# Designing a Minibinder Against an Antitoxin, Mutation by Mutation

The target is an antitoxin, and the binder is a minibinder.

Target sequence: MQIIPIRDLKNTVEVERRCAEENGPVFITKNGYGRLVVMDIDYYEKTMRKMDEAKSILDGLEDAKSGNTVDGDTAISNIRSKYGV

Starting binder sequence: SLKRNAGGNVLAFLLPPEDEEEDEEDEEAIRSIMRYAQPYMDEMSPEERRRGTAFARMLWRMNQ

Backbone model:
């Protein structure tokens, strides 16, 4: 991932070029602290979709663990159904 | 041109400033980047912008 101190930035087009090269976020920093995070739109949308999928999986595991109390065999069966095993 | 060729395909998320004074030149550079990303940022709902900012903050923390 690229980190660019704001003092090193020449123009806004440079930020877009860096994003295209990186396939990830570009951080603009000031005095070593992040001030701005810039990323390609497709990268953002793809990543947010993956995070939503991971959240759905984690929510399902929490339901099996802590929702209605069930024995261990039932909890395992629910997990297997969600993951197709 | 101000249209698609100039705007690029990027999103930009501000992180919370530290308690340090901001250089006016640096603030202008930040505003220029935000304006460059504005067309796509304007299409995001307030909730989507909050999610994007939280995600950006997480990415920054992961890279420290």
């Amino acid at each position: 991932m690229q980190i660019i101190p704001i003092r090193d930035l020449k123009n806004t087009v440079e930020v877009e070029r860096r994003c295209a090269e990186e396939n990830g976020p570009v951080f603009i920093t000031k005095n070593g602290y992040g001030r701005l995070v810039v990323m390609d739109i497709d990268y953002y949308e793809k990543t947010m979709r993956k995070m939503d999928e991971a959240k759905s999986i984690l929510d399902g595991l929490e339901d099996a663990k802590s929702g209605n109390t069930v024995d261990g065999d039932t909890a395992i069966s629910n997990i297997r159904s969600k993951y197709g095993v | 041109s101000l249209k698609r060729n100039a705007g690029g395909n990027v999103l930009a998320f501000l992180l919370p400033p530290e308690d340090e004074e901001e250089d006016e030149e640096d603030e202008e550079a930040i505003r220029s980047i935000m304006r460059y990303a504005q067309p796509y940022m304007d299409e995001m709902s307030p909730e989507e912008r909050r999610r994007g900012t939280a995600f950006a903050r997480m990415l920054w923390r992961m890279n420290q």

Every structure and every verdict on binding below comes from computational prediction, not from laboratory measurement.

## Step 1: A12->Q with E18->Q

A12->Q, in the binder's first strand, and E18->Q, in the loop after it, are made together on the starting design, and predicted binding is sharply reduced. Before the change, A12 only grazes the target's L36, V37 and V38, while E18 rests against the target's Y33. The variant has no dependable modelled placement, so its new contacts cannot be read. A longer, polar side chain may suit the nonpolar surroundings of position 12 poorly, but the pair does not show which mutation matters. The starting design remains the working design.

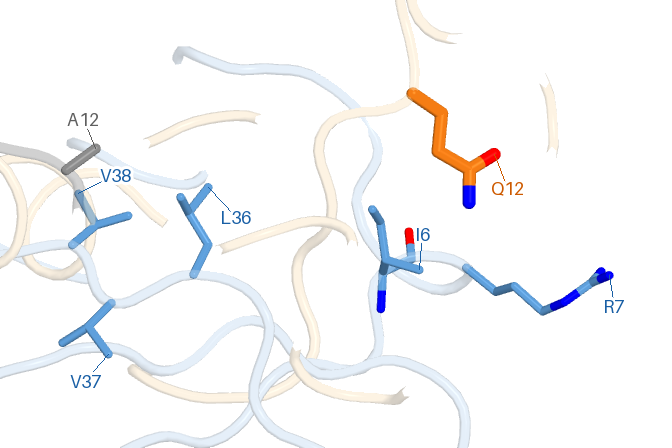
A12->Q laid onto the earlier design's pose, with the old side chain in gray, the new one in orange and target residues including L36, V37 and V38 in blue. Only one of the repeated predictions is pictured each time, with dashes for its possible hydrogen bonds; only those that persist from model to model count as bonds in the text.

## Step 2: I33->G

I33->G, in the binder's first helix, is computed to be unfavorable. I33 sits against the target's L9, V15 and L36, a nonpolar patch. Glycine has no side chain to fill that space, and the model shows no lasting target contact at the position. F55, in the second helix, gains contact with the target's Y43, which does not make up the difference. The likely reason for the loss is the missing nonpolar bulk. The mutation is dropped.

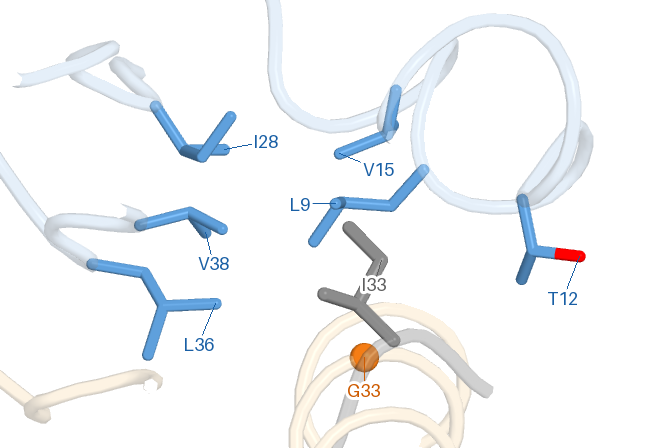
I33->G, shown with target residues including L9, V15 and L36.

## Step 3: F13->D with E22->N

F13->D, in the first strand, and E22->N, in the loop before the first helix, together make the modelled interaction much weaker. F13 pairs backbone to backbone with the target's V37, and its ring lies against M39 and Y44. E22 touches K30 and forms a salt bridge with R35, both positively charged target residues. The variant's placement is too uncertain to reveal what replaces these contacts. Aspartate probably brings an unwelcome charge to a largely nonpolar site, while asparagine gives up a useful one; their shares cannot be separated. The working design is unchanged.

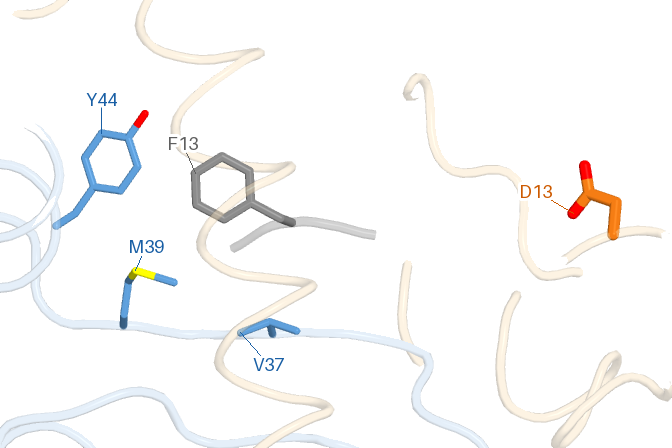
F13->D laid onto the earlier design's pose, with the target's V37, M39 and Y44.

## Step 4: E18->P with I33->M

With E18->P in the loop and I33->M in the first helix, predicted binding is improved. P18 keeps the contact with the target's Y33 that E18 had. M33 still reaches V15 and L36, gives up L9, and adds T12 and V38. Elsewhere, V10 loses contact with C19, and E22 loses its salt bridge with R35. Methionine's long nonpolar side chain plausibly suits this patch, though the proline may contribute as much. Both mutations are carried forward into the new working design.

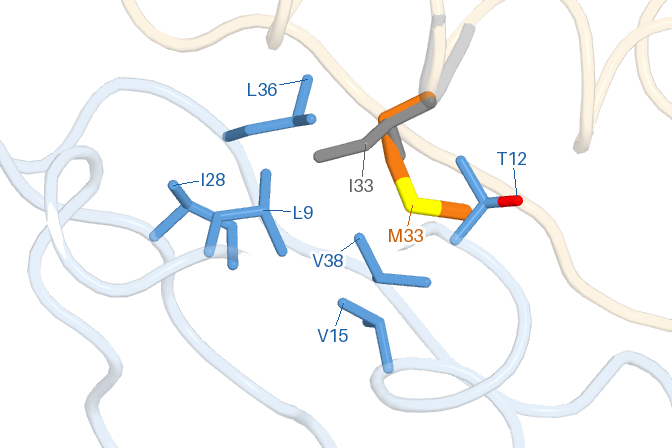
I33->M, shown with target residues including T12, V15, L36 and V38.

## Step 5: E27->D with M34->W

E27->D and M34->W, both in the first helix, are computed to be unfavorable together. In the working design, E27 forms a salt bridge with the target's R35, and M34 lies against L36. Aspartate has the same charge but a shorter side chain, and it only grazes R35. W34 has no lasting target contact. E22 regains a salt bridge with R35, while Y36 loses contact with V13. The shorter reach of D27 and the misplaced bulk of W34 are both possible reasons. Neither mutation is kept.

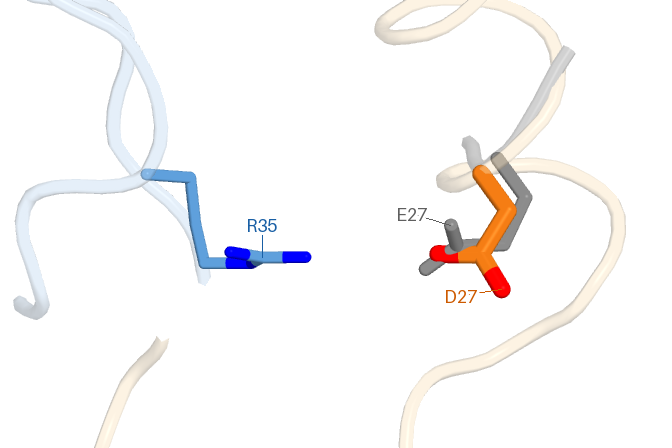
E27->D, shown with the target's R35.

## Step 6: L11->F with A29->F

L11->F, in the first strand, and A29->F, in the first helix, leave predicted affinity essentially where it was. F11 keeps the backbone pairing with the target's M39 and the contact with Y44, and adds I41. F29 keeps I6 and adds L9 and N11. Against these gains, E27 loses its salt bridge with R35, and W60 loses contact with Y33. Gains and losses may offset each other, since the added aromatic surface brings no net predicted benefit. The working design stands.

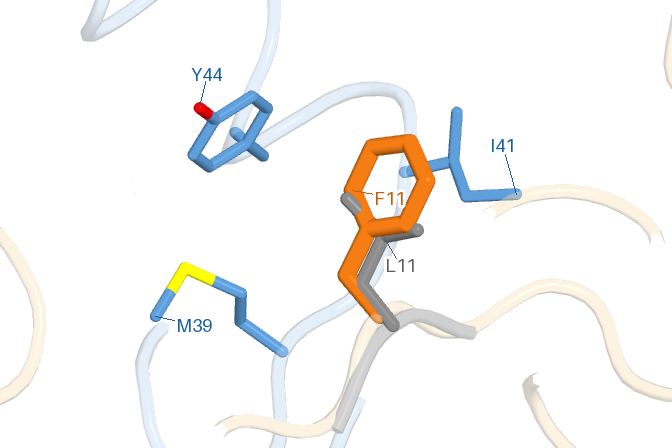
L11->F, shown with the target's M39, I41 and Y44.

## Step 7: F55->M

F55->M, in the second helix, leaves predicted binding unchanged. F55 lies against the target's M39, Y44, T47, M48 and M51, and M55 touches all five as well. The neighboring M58 also gains contact with M51. An aromatic ring seems unnecessary here, as a long, flexible nonpolar side chain covers the same surface. With no gain to justify a change, the working design keeps F55.

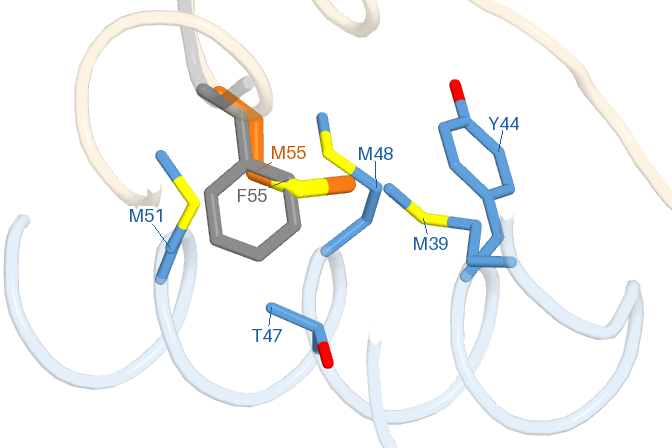
F55->M, shown with the target's M39, Y44, T47, M48 and M51.

## Step 8: F13->I with P16->K

F13->I, in the first strand, and P16->K, in the loop that follows, produce no real change in predicted affinity. I13 keeps the backbone pairing with the target's V37 but loses the ring's contacts with M39 and Y44. K16 lies against R35, where two positive charges sit close together. Small gains appear nearby, including L11 against M39 and L15 against L36, while P18 loses Y33. Isoleucine is at least nonpolar, which may be why this pair avoids the large loss seen with F13->D. Neither mutation is adopted.

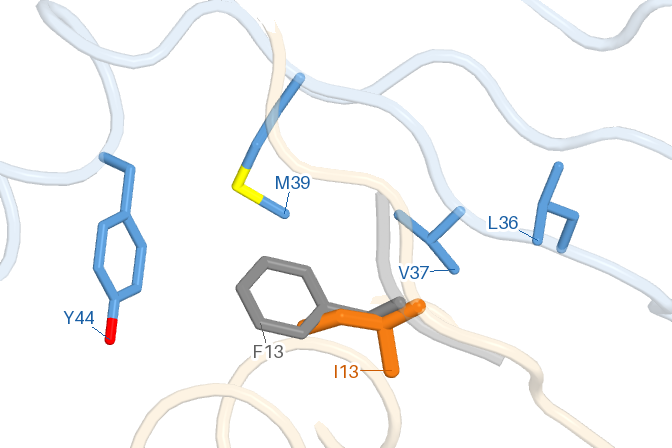
F13->I, shown with the target's L36, V37, M39 and Y44.

## Step 9: L15->Y with E27->D

L15->Y, in the loop after the first strand, and E27->D, in the first helix, together cut predicted binding sharply. Y15 retains every listed contact of L15: the target's G34, R35 and V37, plus the backbone pairing with R35. D27 loses its salt bridge with R35, although E22 gains one. I30 also loses R35, and M34 loses L36. The contacts at position 15 itself do not explain the size of the drop; the larger, more polar tyrosine may disturb its surroundings. The working design is retained.

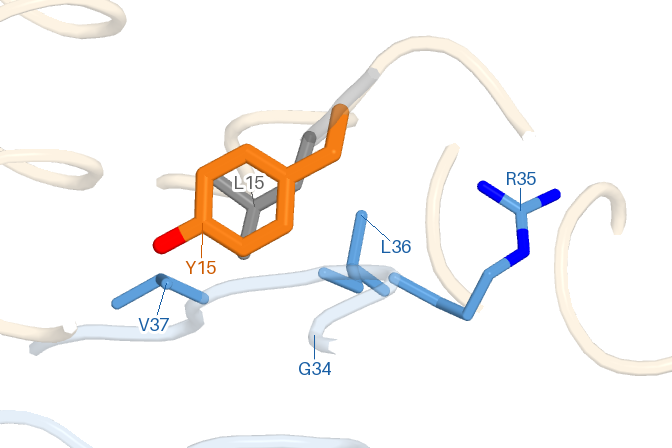
L15->Y, shown with the target's G34, R35, L36 and V37.

## Step 10: L15->E with Y36->W

L15->E, in the same loop, and Y36->W, in the first helix, make the modelled interaction far weaker. E15 keeps G34, R35 and the backbone pairing, but loses the target's V37. W36 keeps T12 and loses V13, E16 and the hydrogen bond with E16. M34 again loses L36, and E22 rather than E27 now bridges to R35. Replacing a nonpolar side chain with a charged one is a likely problem, even with R35 nearby, but the tryptophan is not cleared of blame. Both mutations are set aside.

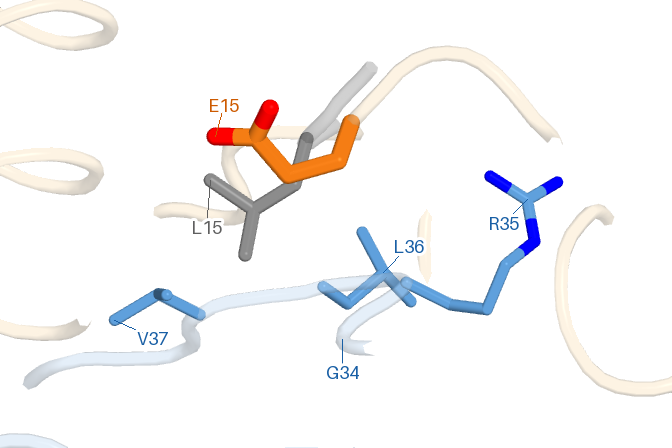
L15->E, shown with the target's G34, R35, L36 and V37.

## Step 11: Y36->W with R51->K

Y36->W, in the first helix, and R51->K, in the second, give a lower predicted affinity. W36 touches the target's T12, V15 and E16 but no longer hydrogen-bonds with E16. K51 keeps both the contact with M48 and the salt bridge with D52, as expected from its matching charge. V10 loses its contact with E16. The lost hydrogen bond at position 36 is the more visible candidate, though the pair leaves this unproven. The working design does not change.

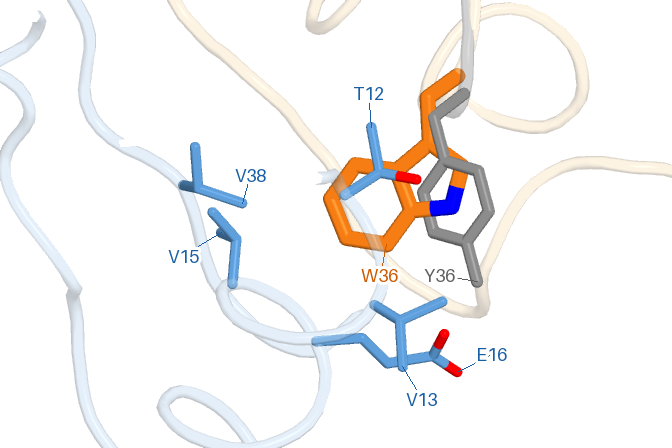
Y36->W, shown with target residues including T12, V13, V15 and E16.

## Step 12: F55->L

F55->L, in the second helix, is computed to be neutral. L55 keeps contact with the target's Y44, T47, M48 and M51 and gives up only M39, while M58 gains M51. As with methionine, nonpolar character appears to be enough at this position. F55 stays in the working design.

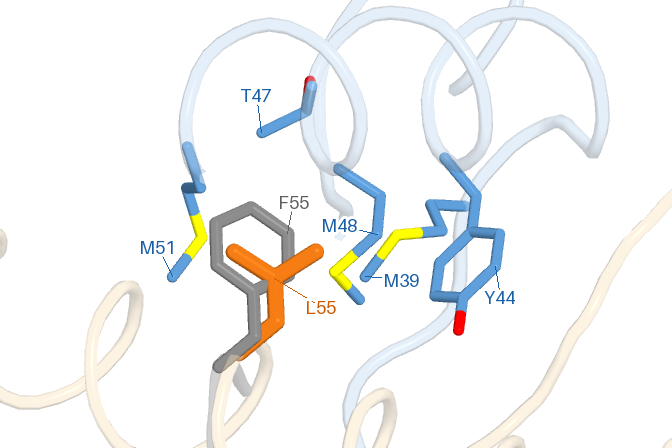
F55->L, shown with the target's M39, Y44, T47, M48 and M51.

## Step 13: A29->L with Y36->H

A29->L and Y36->H, both in the first helix, give a higher predicted affinity. L29 keeps the target's I6 and adds L9 and K10. H36 loses T12 and V13 but keeps both its contact and its hydrogen bond with E16. Near the binder's start, L2 gains I41 and E45, along with a backbone hydrogen bond to E45. Greater nonpolar reach at 29 and a retained polar link at 36 both fit the result, without showing which matters more. Both mutations enter the working design.

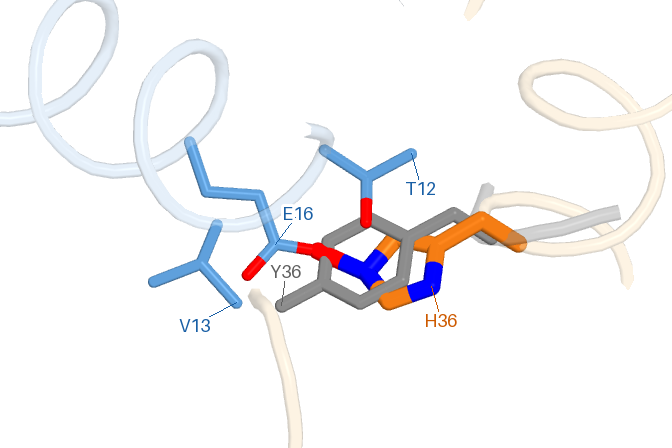
Y36->H, shown with the target's T12, V13 and E16.

## Step 14: R4->K with L15->A

R4->K, in the loop before the first strand, and L15->A, in the loop after it, bring a large drop in predicted binding. R4 forms a salt bridge with the target's D42; K4 has the same charge but makes no lasting contact. A15 keeps R35 and its backbone pairing, but loses G34, L36 and V37. Alanine is probably too small to cover that surface, though the loss at position 4 may also count. Neither mutation is carried forward.

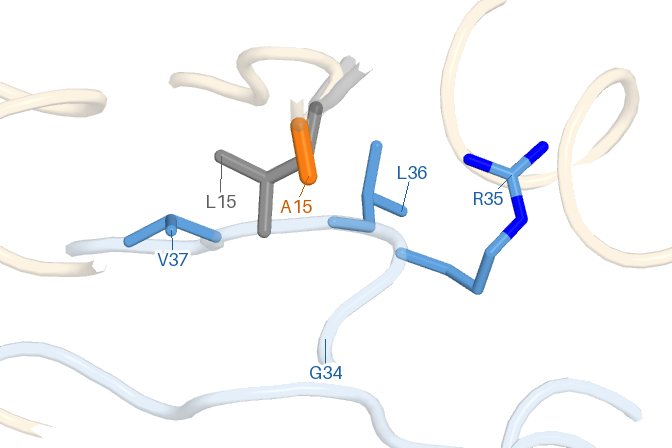
L15->A, shown with the target's G34, R35, L36 and V37.

## Step 15: A12->E with D26->S

A12->E, in the first strand, and D26->S, in the first helix, together are computed to be strongly unfavorable. A12 lightly touches the target's L36, V37 and V38. D26 contacts I6 and forms a salt bridge with K30. The variant's modelled position cannot be relied on, so no new contacts can be described. A charge near nonpolar residues at 12 and the loss of one facing K30 are both plausible causes. The working design is kept.

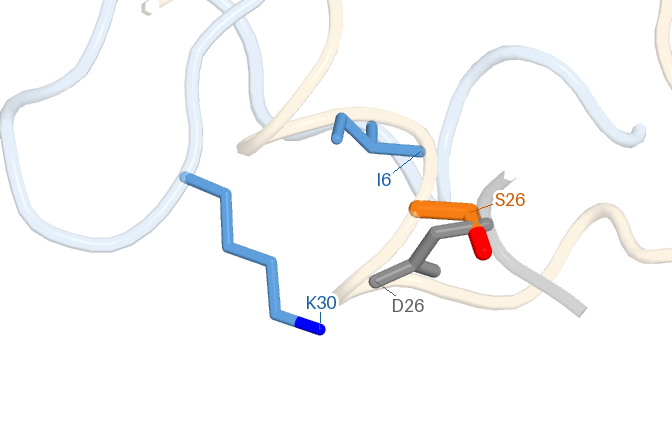
D26->S laid onto the earlier design's pose, with the target's I6 and K30.

## Step 16: Y40->N

Y40->N, in the first helix, improves predicted binding. The listed contact is the same before and after: Y40 rests against the target's I41, and so does N40. The contacts therefore do not explain the gain. Because the mutation is made alone, the improvement does belong to it, and N40 joins the working design.

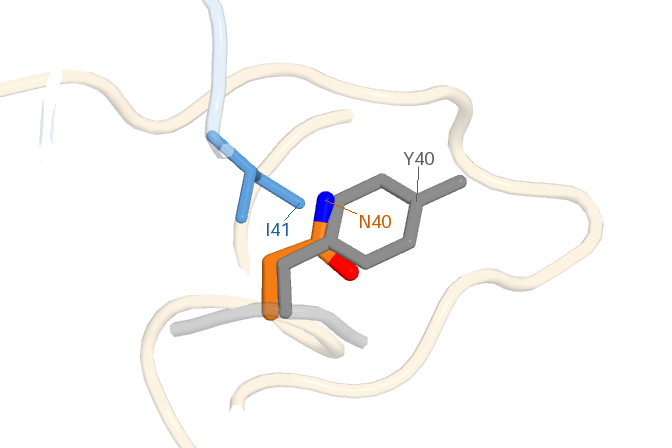
Y40->N, shown with the target's I41.

## Step 17: L59->I

L59->I, in the second helix, leaves the modelled interaction about as strong as before. I59 touches the target's P25 and F27, just as L59 does. Elsewhere, E25 loses its salt bridge with K10, and E48 loses its contact and hydrogen bond with Y44. The swap between two nonpolar side chains of equal size probably explains the preserved local contacts. The working design keeps L59.

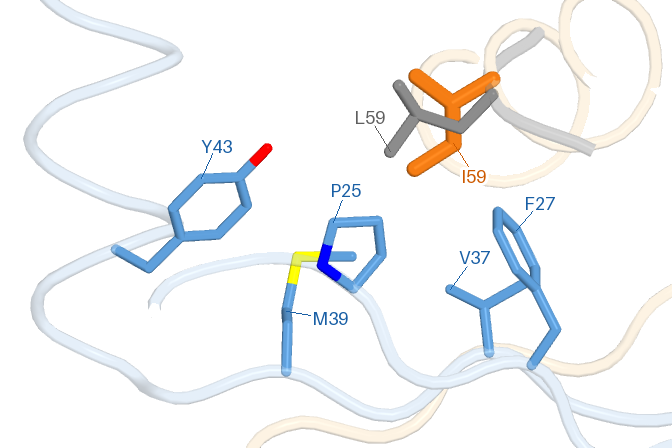
L59->I, shown with target residues including P25 and F27.

## Step 18: L29->M

L29->M, in the first helix, greatly reduces predicted binding. L29 lies against the target's I6, L9 and K10, whereas M29 sits against K55 and L58, a different part of the target. L15 also loses G34 and L36, and P18 loses Y33. The contacts show a changed placement, but not why so modest a mutation brings it about. L29 is retained.

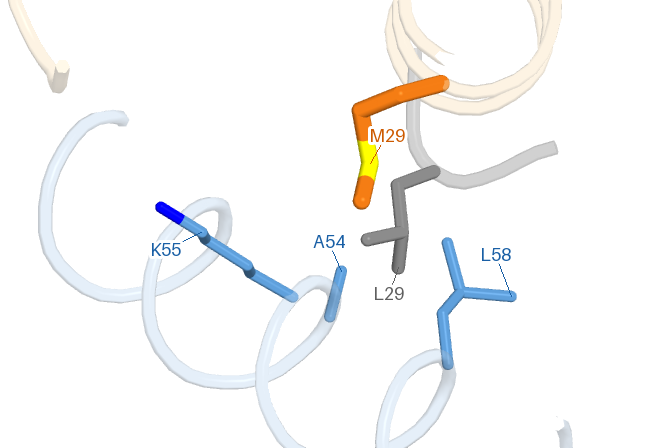
L29->M, with the old binder laid onto the new pose and the target's A54, K55 and L58 drawn.

## The Final Design

The best design carries E18->P, A29->L, I33->M, Y36->H and Y40->N, and its predicted binding is far stronger than that of the starting design.

Final binder sequence: SLKRNAGGNVLAFLLPPPDEEEDEEDEELIRSMMRHAQPNMDEMSPEERRRGTAFARMLWRMNQ

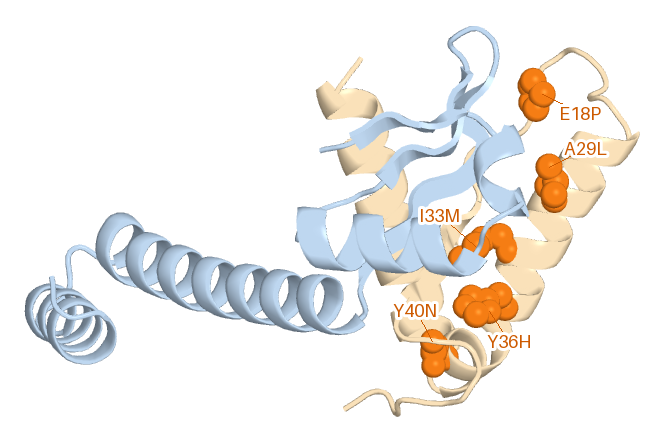
The whole final complex, with the target in pale blue, the binder in pale orange and the side chains that differ from the start as orange spheres.

## What This Target Wants from a Binder

The predictions favor a binder strand whose backbone pairs with the target's V37 and M39, flanked by nonpolar side chains. At position 13, phenylalanine or isoleucine is tolerated, while aspartate appears in a strongly unfavorable pair. Position 12 is best left small, since glutamine and glutamate both appear in such pairs. Leucine is the safest choice at 15: tyrosine, glutamate and alanine all accompany large predicted losses, though never alone.

On the first helix, position 33 needs nonpolar bulk facing V15 and L36; glycine alone is unfavorable, and methionine belongs to an improved pair. Leucine is favored at 29, but size and greasiness are not the whole rule, because phenylalanine brings no gain and methionine alone a large loss. At 36, histidine keeps the hydrogen bond with E16, whereas tryptophan loses it in two weaker pairs. Asparagine is favored at 40 for reasons the contacts do not reveal.

On the second helix, position 55 accepts phenylalanine, methionine or leucine against Y44, T47, M48 and M51, and position 59 accepts leucine or isoleucine against P25 and F27.

Charge should complement the target: acidic residues at 22, 26 and 27 suit K30 and R35, and arginine at 4 suits D42. The mutations that disturb these links all come in pairs, so their individual costs remain uncertain. What to avoid, on these predictions, is charge within the nonpolar strand contacts, lost bulk at 33, and any change at 15 or 29 made on the assumption that a similar side chain will do.